# Mutational analysis of a nanobody designed against UPF0311 protein D2V17_16940

The target is the UPF0311 protein D2V17_16940 from Pseudomonadota. Its site spans several strands, neighboring loops and a short stretch of helix.

Target sequence: MGISKLAATPSLEHAFSVRLRFPEGPRTRFQPAFSQFTRGFVSVAGGDVYGPQLNGIVVPNSGGDWPMMWASGLIDFEAHYMLETDDGTPIYVHNRGIAYSSPETLRKIEAGEPVAPEDTYLRITPRFEVPAGKHAWLGRTIFVGTAERQGNETQFEYYAVR

The starting binder is a 122-residue nanobody (VHH): QWQLVESGGGLVQAGGSLRLSCTASGFTVPIEGMGWYRQTAGNEREWVAFISSSGRTQYADSVKGRFTISRDNAKNTVYLQMNSLKPEDTAVYYCAAEVPIPASPSWDPRYWGQGTPVTVSS

The two are predicted to dock like this:
Amino acid sequence: MGISKLAATPSLEHAFSVRLRFPEGPRTRFQPAFSQFTRGFVSVAGGDVYGPQLNGIVVPNSGGDWPMMWASGLIDFEAHYMLETDDGTPIYVHNRGIAYSSPETLRKIEAGEPVAPEDTYLRITPRFEVPAGKHAWLGRTIFVGTAERQGNETQFEYYAVR
Amino acid sequence: QWQLVESGGGLVQAGGSLRLSCTASGFTVPIEGMGWYRQTAGNEREWVAFISSSGRTQYADSVKGRFTISRDNAKNTVYLQMNSLKPEDTAVYYCAAEVPIPASPSWDPRYWGQGTPVTVSS
Repeated sequence: MGISKLAATPSLEHAFSVRLRFPEGPRTRFQPAFSQFTRGFVSVAGGDVYGPQLNGIVVPNSGGDWPMMWASGLIDFEAHYMLETDDGTPIYVHNRGIAYSSPETLRKIEAGEPVAPEDTYLRITPRFEVPAGKHAWLGRTIFVGTAERQGNETQFEYYAVR
Repeated sequence: QWQLVESGGGLVQAGGSLRLSCTASGFTVPIEGMGWYRQTAGNEREWVAFISSSGRTQYADSVKGRFTISRDNAKNTVYLQMNSLKPEDTAVYYCAAEVPIPASPSWDPRYWGQGTPVTVSS
């Protein structure tokens, strides 16, 4: 072994899913007077948490998402909300992510044409704060994930980086 | 090509009524909700009313009790009945449609009509 050994190539292990529900109604958005992006806001109405390593709910009305939307097709998401596990454990979620739509995807959107998940880049990097106990591993693990909008809900799939 | 076509704007005296309509056509994706916005010169568009695909309605505080939004799904049309109009209701009124897409986990693209002017004289 001539070169120092580094950790193996990271791998992904599916940990759980989140179905996040949003309220019906218009989304807040505006152009800040001194910035080049559109600021949005939508509250979190609730949802479900399910999977091999975590089960529970998204706590109703516990947070929101405040995206920055750029004319280039970049959306930088930042969400804060609470989960409650089946055993009653509170978990704070700070979910960040990036969506990018190419010029062709933006053209489809403007034209009201269908956009498939593969027409965009959409990935999330959530962080969790948890109390001591059986769920504490969430607070010491790096996660990435995928997201897909389905009507007034978004399906998230969370993968632990191993 | 999609279209949102507004009609029904015009000049009306304070206390009067107008009915705006907006017909959607050419959308090949589901529309989750439609609404009305209004804009005065030098300001951003202000939300007025919203109706969801399920028929749930919401109103800005400034128009509650005076304006009613409704829809006719057979005609792909939404209406804004504006009663007890005041001079401060003077604006260009825009129809808007919101469409969920997979790439937008918390946000819908919003599509705008051309606008229909409403003037309320004292």

Numbering is sequential along each chain and follows no antibody scheme. All structures and outcomes are computational predictions, assessed at the interface rather than measured. Each design is made from, and compared with, the best so far, called the incumbent.

Design 1. P102L/S106Q, both in CDR3, is predicted to be deleterious. L102 keeps a backbone hydrogen bond with target R149 but loses proline's packing against target V115 and P117. Q106 trades serine's hydrogen bond to target D65 for bonds to target R27, T154 and the backbone of G151 and E153. The new bonds apparently fail to compensate, though neither mutation can be blamed individually.

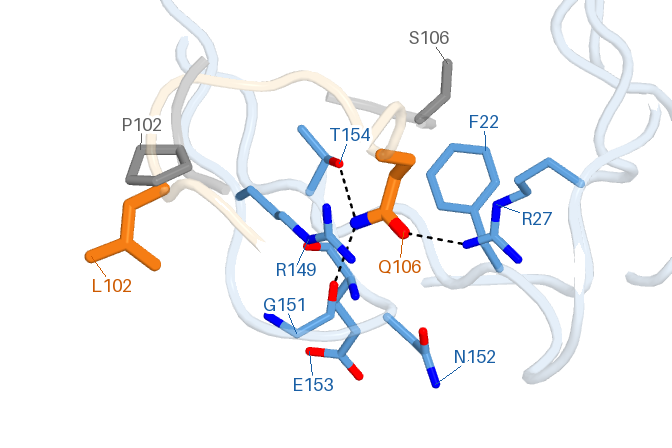
P102L/S106Q near target F22, R27, R149 and T154, with old side chains gray, new ones orange and target residues blue. These views use one predicted model apiece and draw its polar contacts as dashes; only those that persist from model to model count as bonds in the text.

Design 2. The CDR3 mutation I101E is computed to be unfavorable. Glutamate still lies against target I109, while binder P102 loses contact with target P117. Placing a carboxylate beside an aliphatic side chain plausibly costs hydration without providing a charge partner.

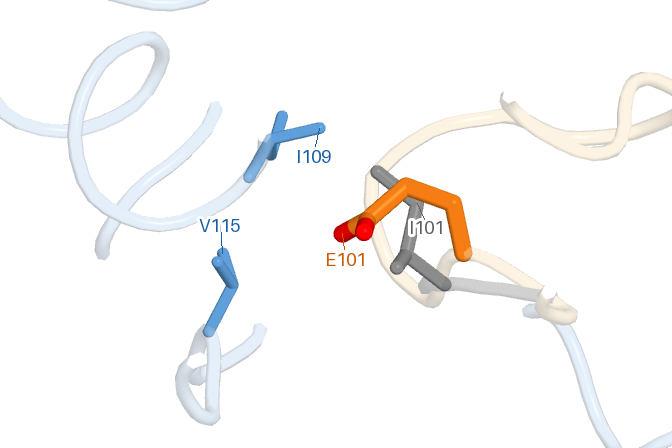
I101E with target I109 and V115.

Design 3. E32S, in CDR1, is predicted to be beneficial and gives a new incumbent. The glutamate sits near the like charge of target E24, whereas serine makes no persistent target contact. Relief of repulsion is the likely explanation. Binder P105 also gains packing against target T154 and F156, although binder P100 loses contact with target R149.

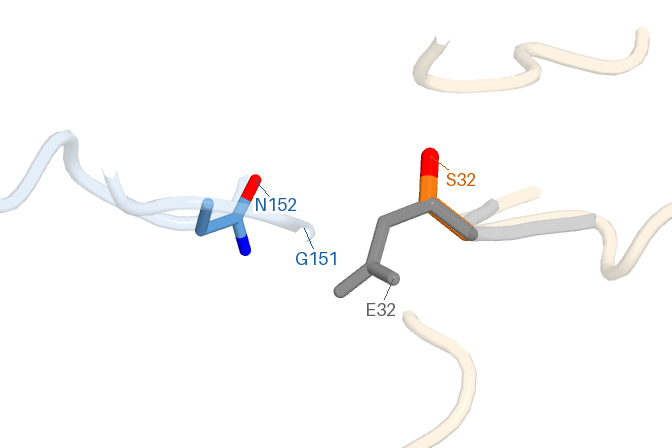
E32S with target G151 and N152.

Design 4. In CDR3, W107F is predicted to be neutral and is not retained. The smaller ring keeps contact with target R29 and M69 and adds target R27, G40, F41, V42 and P67. However, a backbone hydrogen bond to target R149 disappears, as does binder P105's packing against target T154 and F156. Gains and losses may cancel.

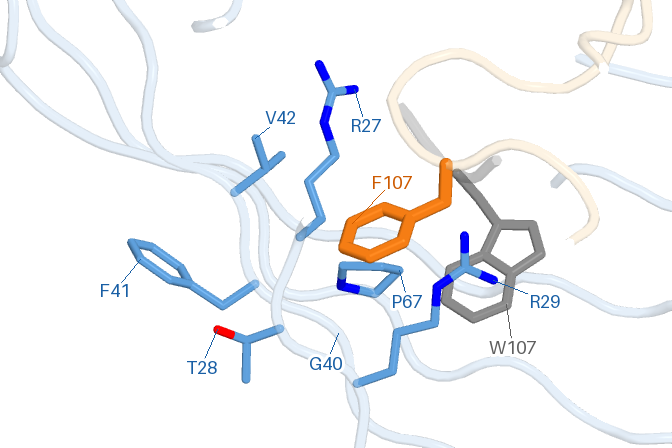
W107F with target R27, R29, F41, V42 and P67.

Design 5. R110Q, also in CDR3, is predicted to be harmless, leaving the incumbent in place. Glutamine still rests against target R29 and removes a like-charge pairing with it, and binder E98 gains a salt bridge to that arginine. Losing a hydrogen bond to the backbone of target R27 may offset the relief.

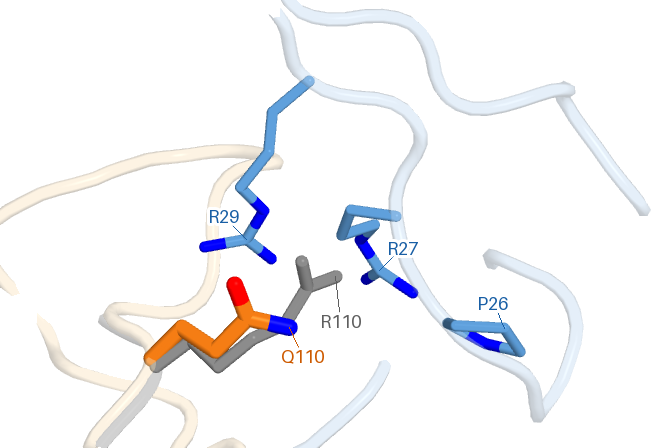
R110Q with target P26, R27 and R29.

Design 6. The CDR1 mutation V29Y is predicted to be neutral and is set aside. Tyrosine preserves contact with target P114 and adds a hydrogen bond to the backbone of target V115. Binder P102 gains a backbone bond with target R149 but loses packing against target V115, A116 and P117, suggesting that the larger side chain merely redistributes contacts.

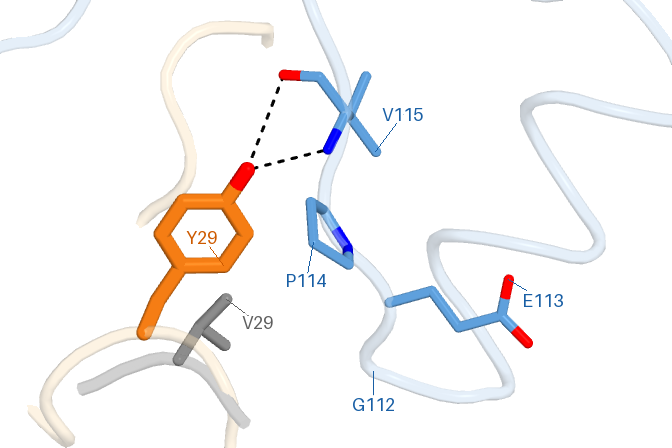
V29Y with target G112, E113, P114 and V115.

Design 7. Together, V29G/R110E is predicted to be harmful. E110 replaces repulsion with a salt bridge to target R29, but G29 gives up valine's contact with target P114, and binder P109 separates from target I109. Lost packing and glycine's flexibility could outweigh the charge pairing, although the two mutations are not separated here.

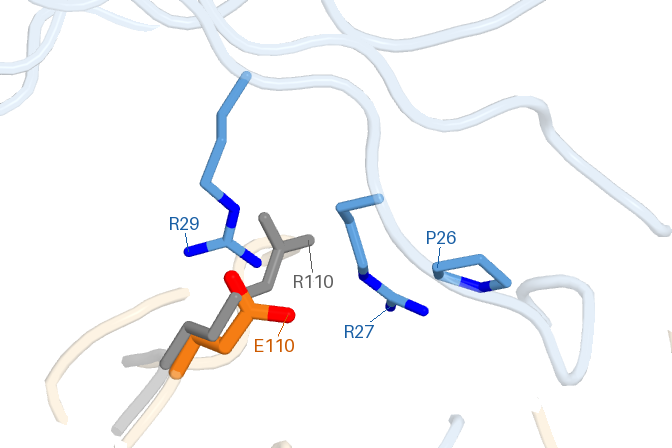
R110E with target P26, R27 and R29.

Design 8. S106F is computed to be unfavorable. Phenylalanine reaches additional hydrophobic target residues, L20, V42, F77 and F156, but cannot reproduce serine's hydrogen bond to target D65. Binder P105 also loses contact with target F156. Glutamine in design 1 forfeits the same bond, suggesting that a small hydroxyl partner for this aspartate matters more than filling space.

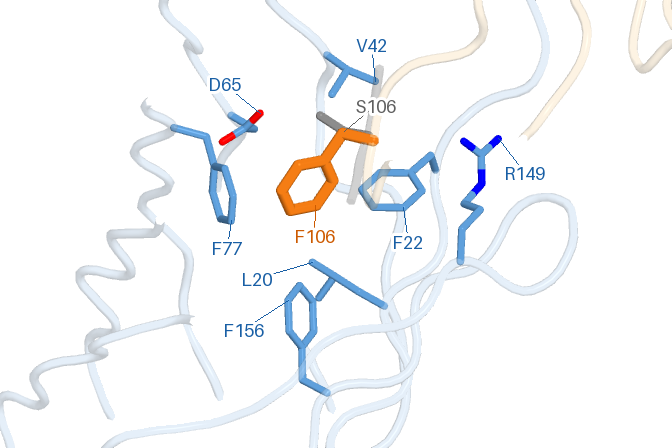
S106F with target L20, F22, V42, D65, F77 and F156.

Design 9. I101L is predicted to be deleterious. Leucine still touches target I109, but contacts between binder V29 and target P114, and between binder P102 and target A116, are lost. Taken with I101E, this suggests that isoleucine's branched shape matters and that hydrophobicity alone is insufficient.

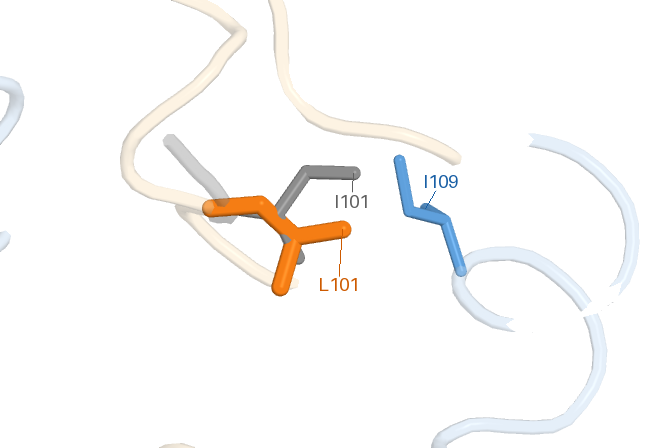
I101L with target I109.

Design 10. E98W, near the start of CDR3, is predicted to be severely harmful. Glutamate lies against target P26, whereas the tryptophan variant yields no reliable binding arrangement. The indole may be too bulky here, but there are no dependable contacts to confirm this.

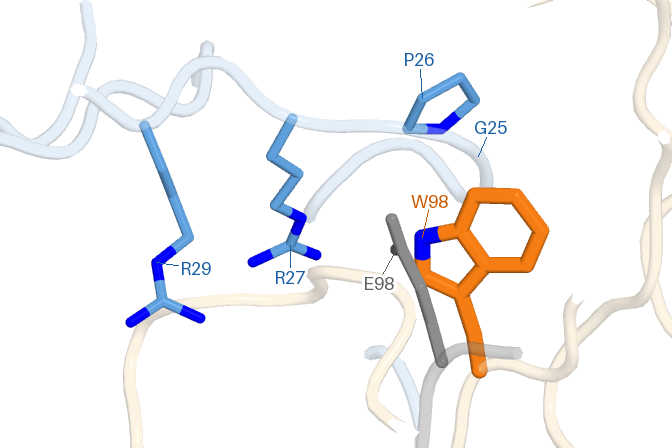
E98W with target G25, P26, R27 and R29.

Design 11. At the end of CDR3, Y111W is computed to be unfavorable. Tryptophan keeps the hydrogen bond to the backbone of target I109 and packs against that residue. Elsewhere, binder T28 loses its hydrogen bond to target G112, and binder V29 and P105 lose contact with target P114 and F156, respectively. The larger ring may disturb the seating of CDR1.

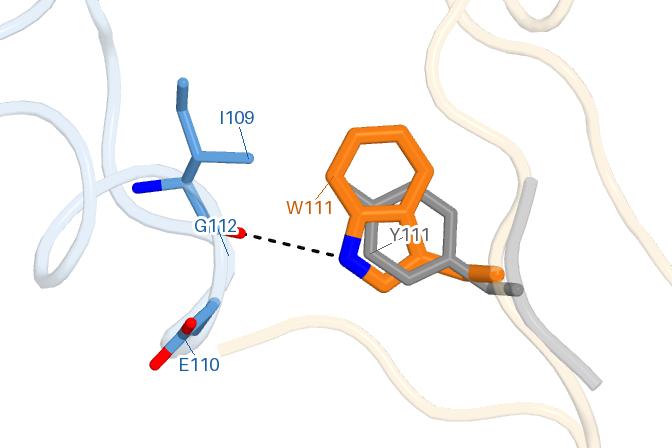
Y111W with target I109, E110 and G112.

Design 12. S52A/A103N is predicted to be deleterious. In CDR2, A52 still touches target E24 but lacks the hydroxyl that bonds to it. In CDR3, A103 only grazes target I75, A99, S101, I109 and T120, while asparagine settles against T120. The lost hydrogen bond or a polar amide in a partly hydrophobic space could be responsible.

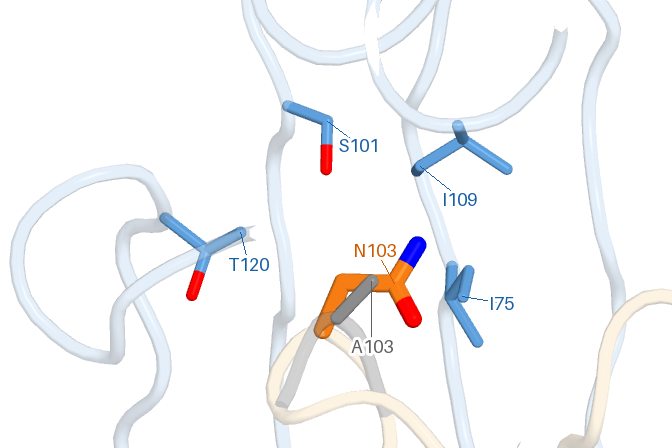
A103N with target I75, S101, I109 and T120.

Design 13. W107F/P109Y is predicted to be helpful, and both mutations join E32S in the incumbent. F107 makes the broader contacts seen in design 4, this time keeping its backbone hydrogen bond to target R149. Binder Y109, also in CDR3, extends proline's contact with target I109 to the adjacent helical residue E110. Because W107F alone is predicted to be neutral, the gain appears to require P109Y, either through wider coverage of the helix or in cooperation with F107.

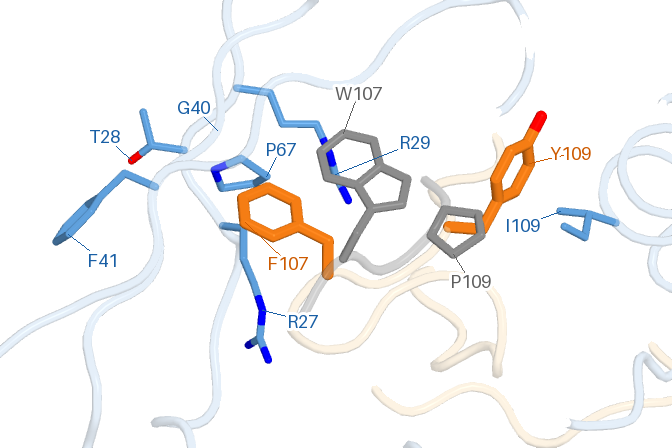
W107F/P109Y with target R27, R29, F41, P67 and I109.

Design 14. Y111F is predicted to be neutral, so tyrosine stays. Removing the hydroxyl eliminates the hydrogen bond to the backbone of target I109, but the ring keeps contact with target G112 and adds target E110. Alongside Y111W, this suggests that ring size matters more than that bond.

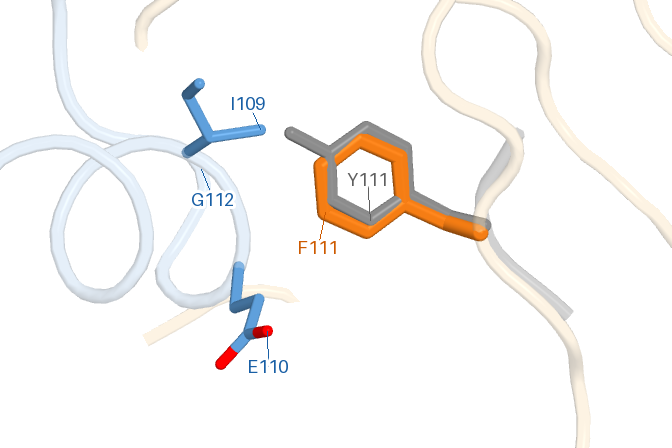
Y111F with target I109, E110 and G112.

Design 15. The CDR2 mutation F50E is predicted to be harmful. Glutamate still contacts target G25 and P26, but binder Q58 loses its hydrogen bond to the backbone of target E24, and binder V29 loses contact with target P114. A flat ring probably suits this glycine-proline surface better than a carboxylate, particularly with acidic target E24 nearby.

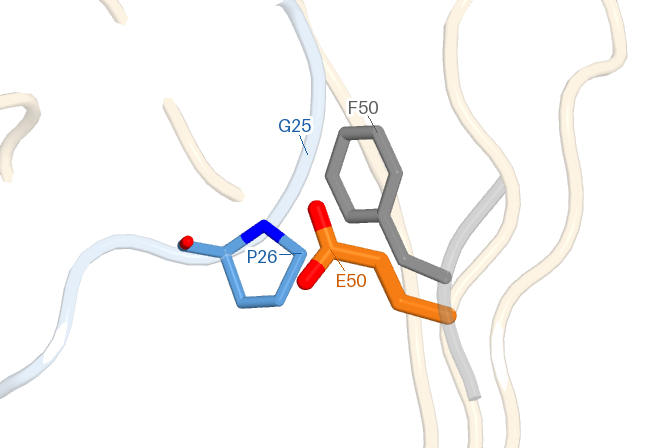
F50E with target G25 and P26.

Design 16. T28L, in CDR1, is computed to be favorable and is retained. Threonine's hydrogen bond to the backbone of target G112 gives way to a bond between the two backbones, and leucine packs against target E113. Binder V29 also gains contact with target G112, while binder P102 replaces binder I101 against target I109. A closer fit of CDR1 along the target loop plausibly explains the gain.

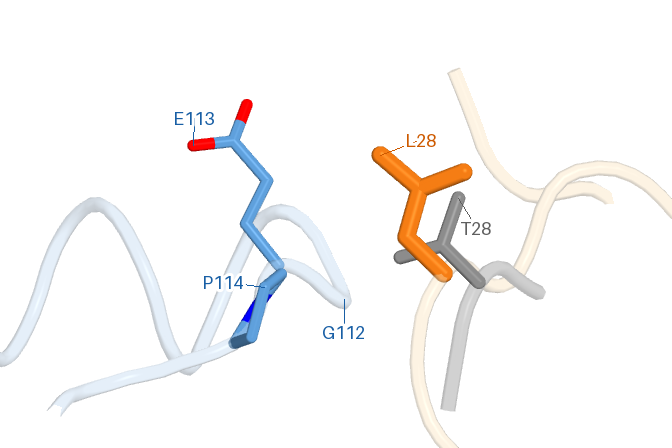
T28L with target G112, E113 and P114.

The best design overall is design 16, carrying T28L/E32S/W107F/P109Y. It is computed to be far more favorable than the starting nanobody, and its interface is predicted with confidence.

Final sequence: QWQLVESGGGLVQAGGSLRLSCTASGFLVPISGMGWYRQTAGNEREWVAFISSSGRTQYADSVKGRFTISRDNAKNTVYLQMNSLKPEDTAVYYCAAEVPIPASPSFDYRYWGQGTPVTVSS

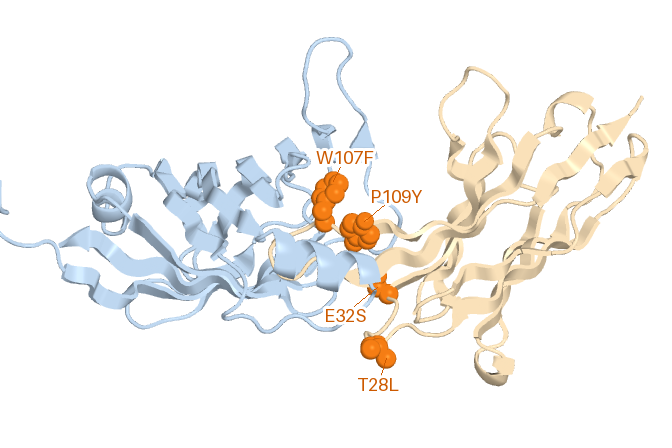
The final complex, with the target pale blue, the binder pale orange and the side chains changed by T28L/E32S/W107F/P109Y as orange spheres.

The predictions favor a binder whose CDR3 carries most of the interface. Across the target's strands and adjoining loops, they favor binder P105 against hydrophobic residues, a small hydroxyl at 106 for target D65, an aromatic ring at 107, and an acidic D108 paired with target R149, although P105 and D108 are never varied. Near the target helix, they favor isoleucine at binder position 101, tyrosine at 109 alongside F107, and tyrosine or phenylalanine at 111. On the flanks, they favor aliphatic binder residues at 28 and 29 along target G112 to P114, an aromatic ring at 50 over target G25 and P26, and small uncharged polar residues at 32 and probably 52, near target E24. They disfavor glutamate at binder positions 32, 50 and 101, tryptophan at 98 and 111, and bulk at 106, even where it adds contacts.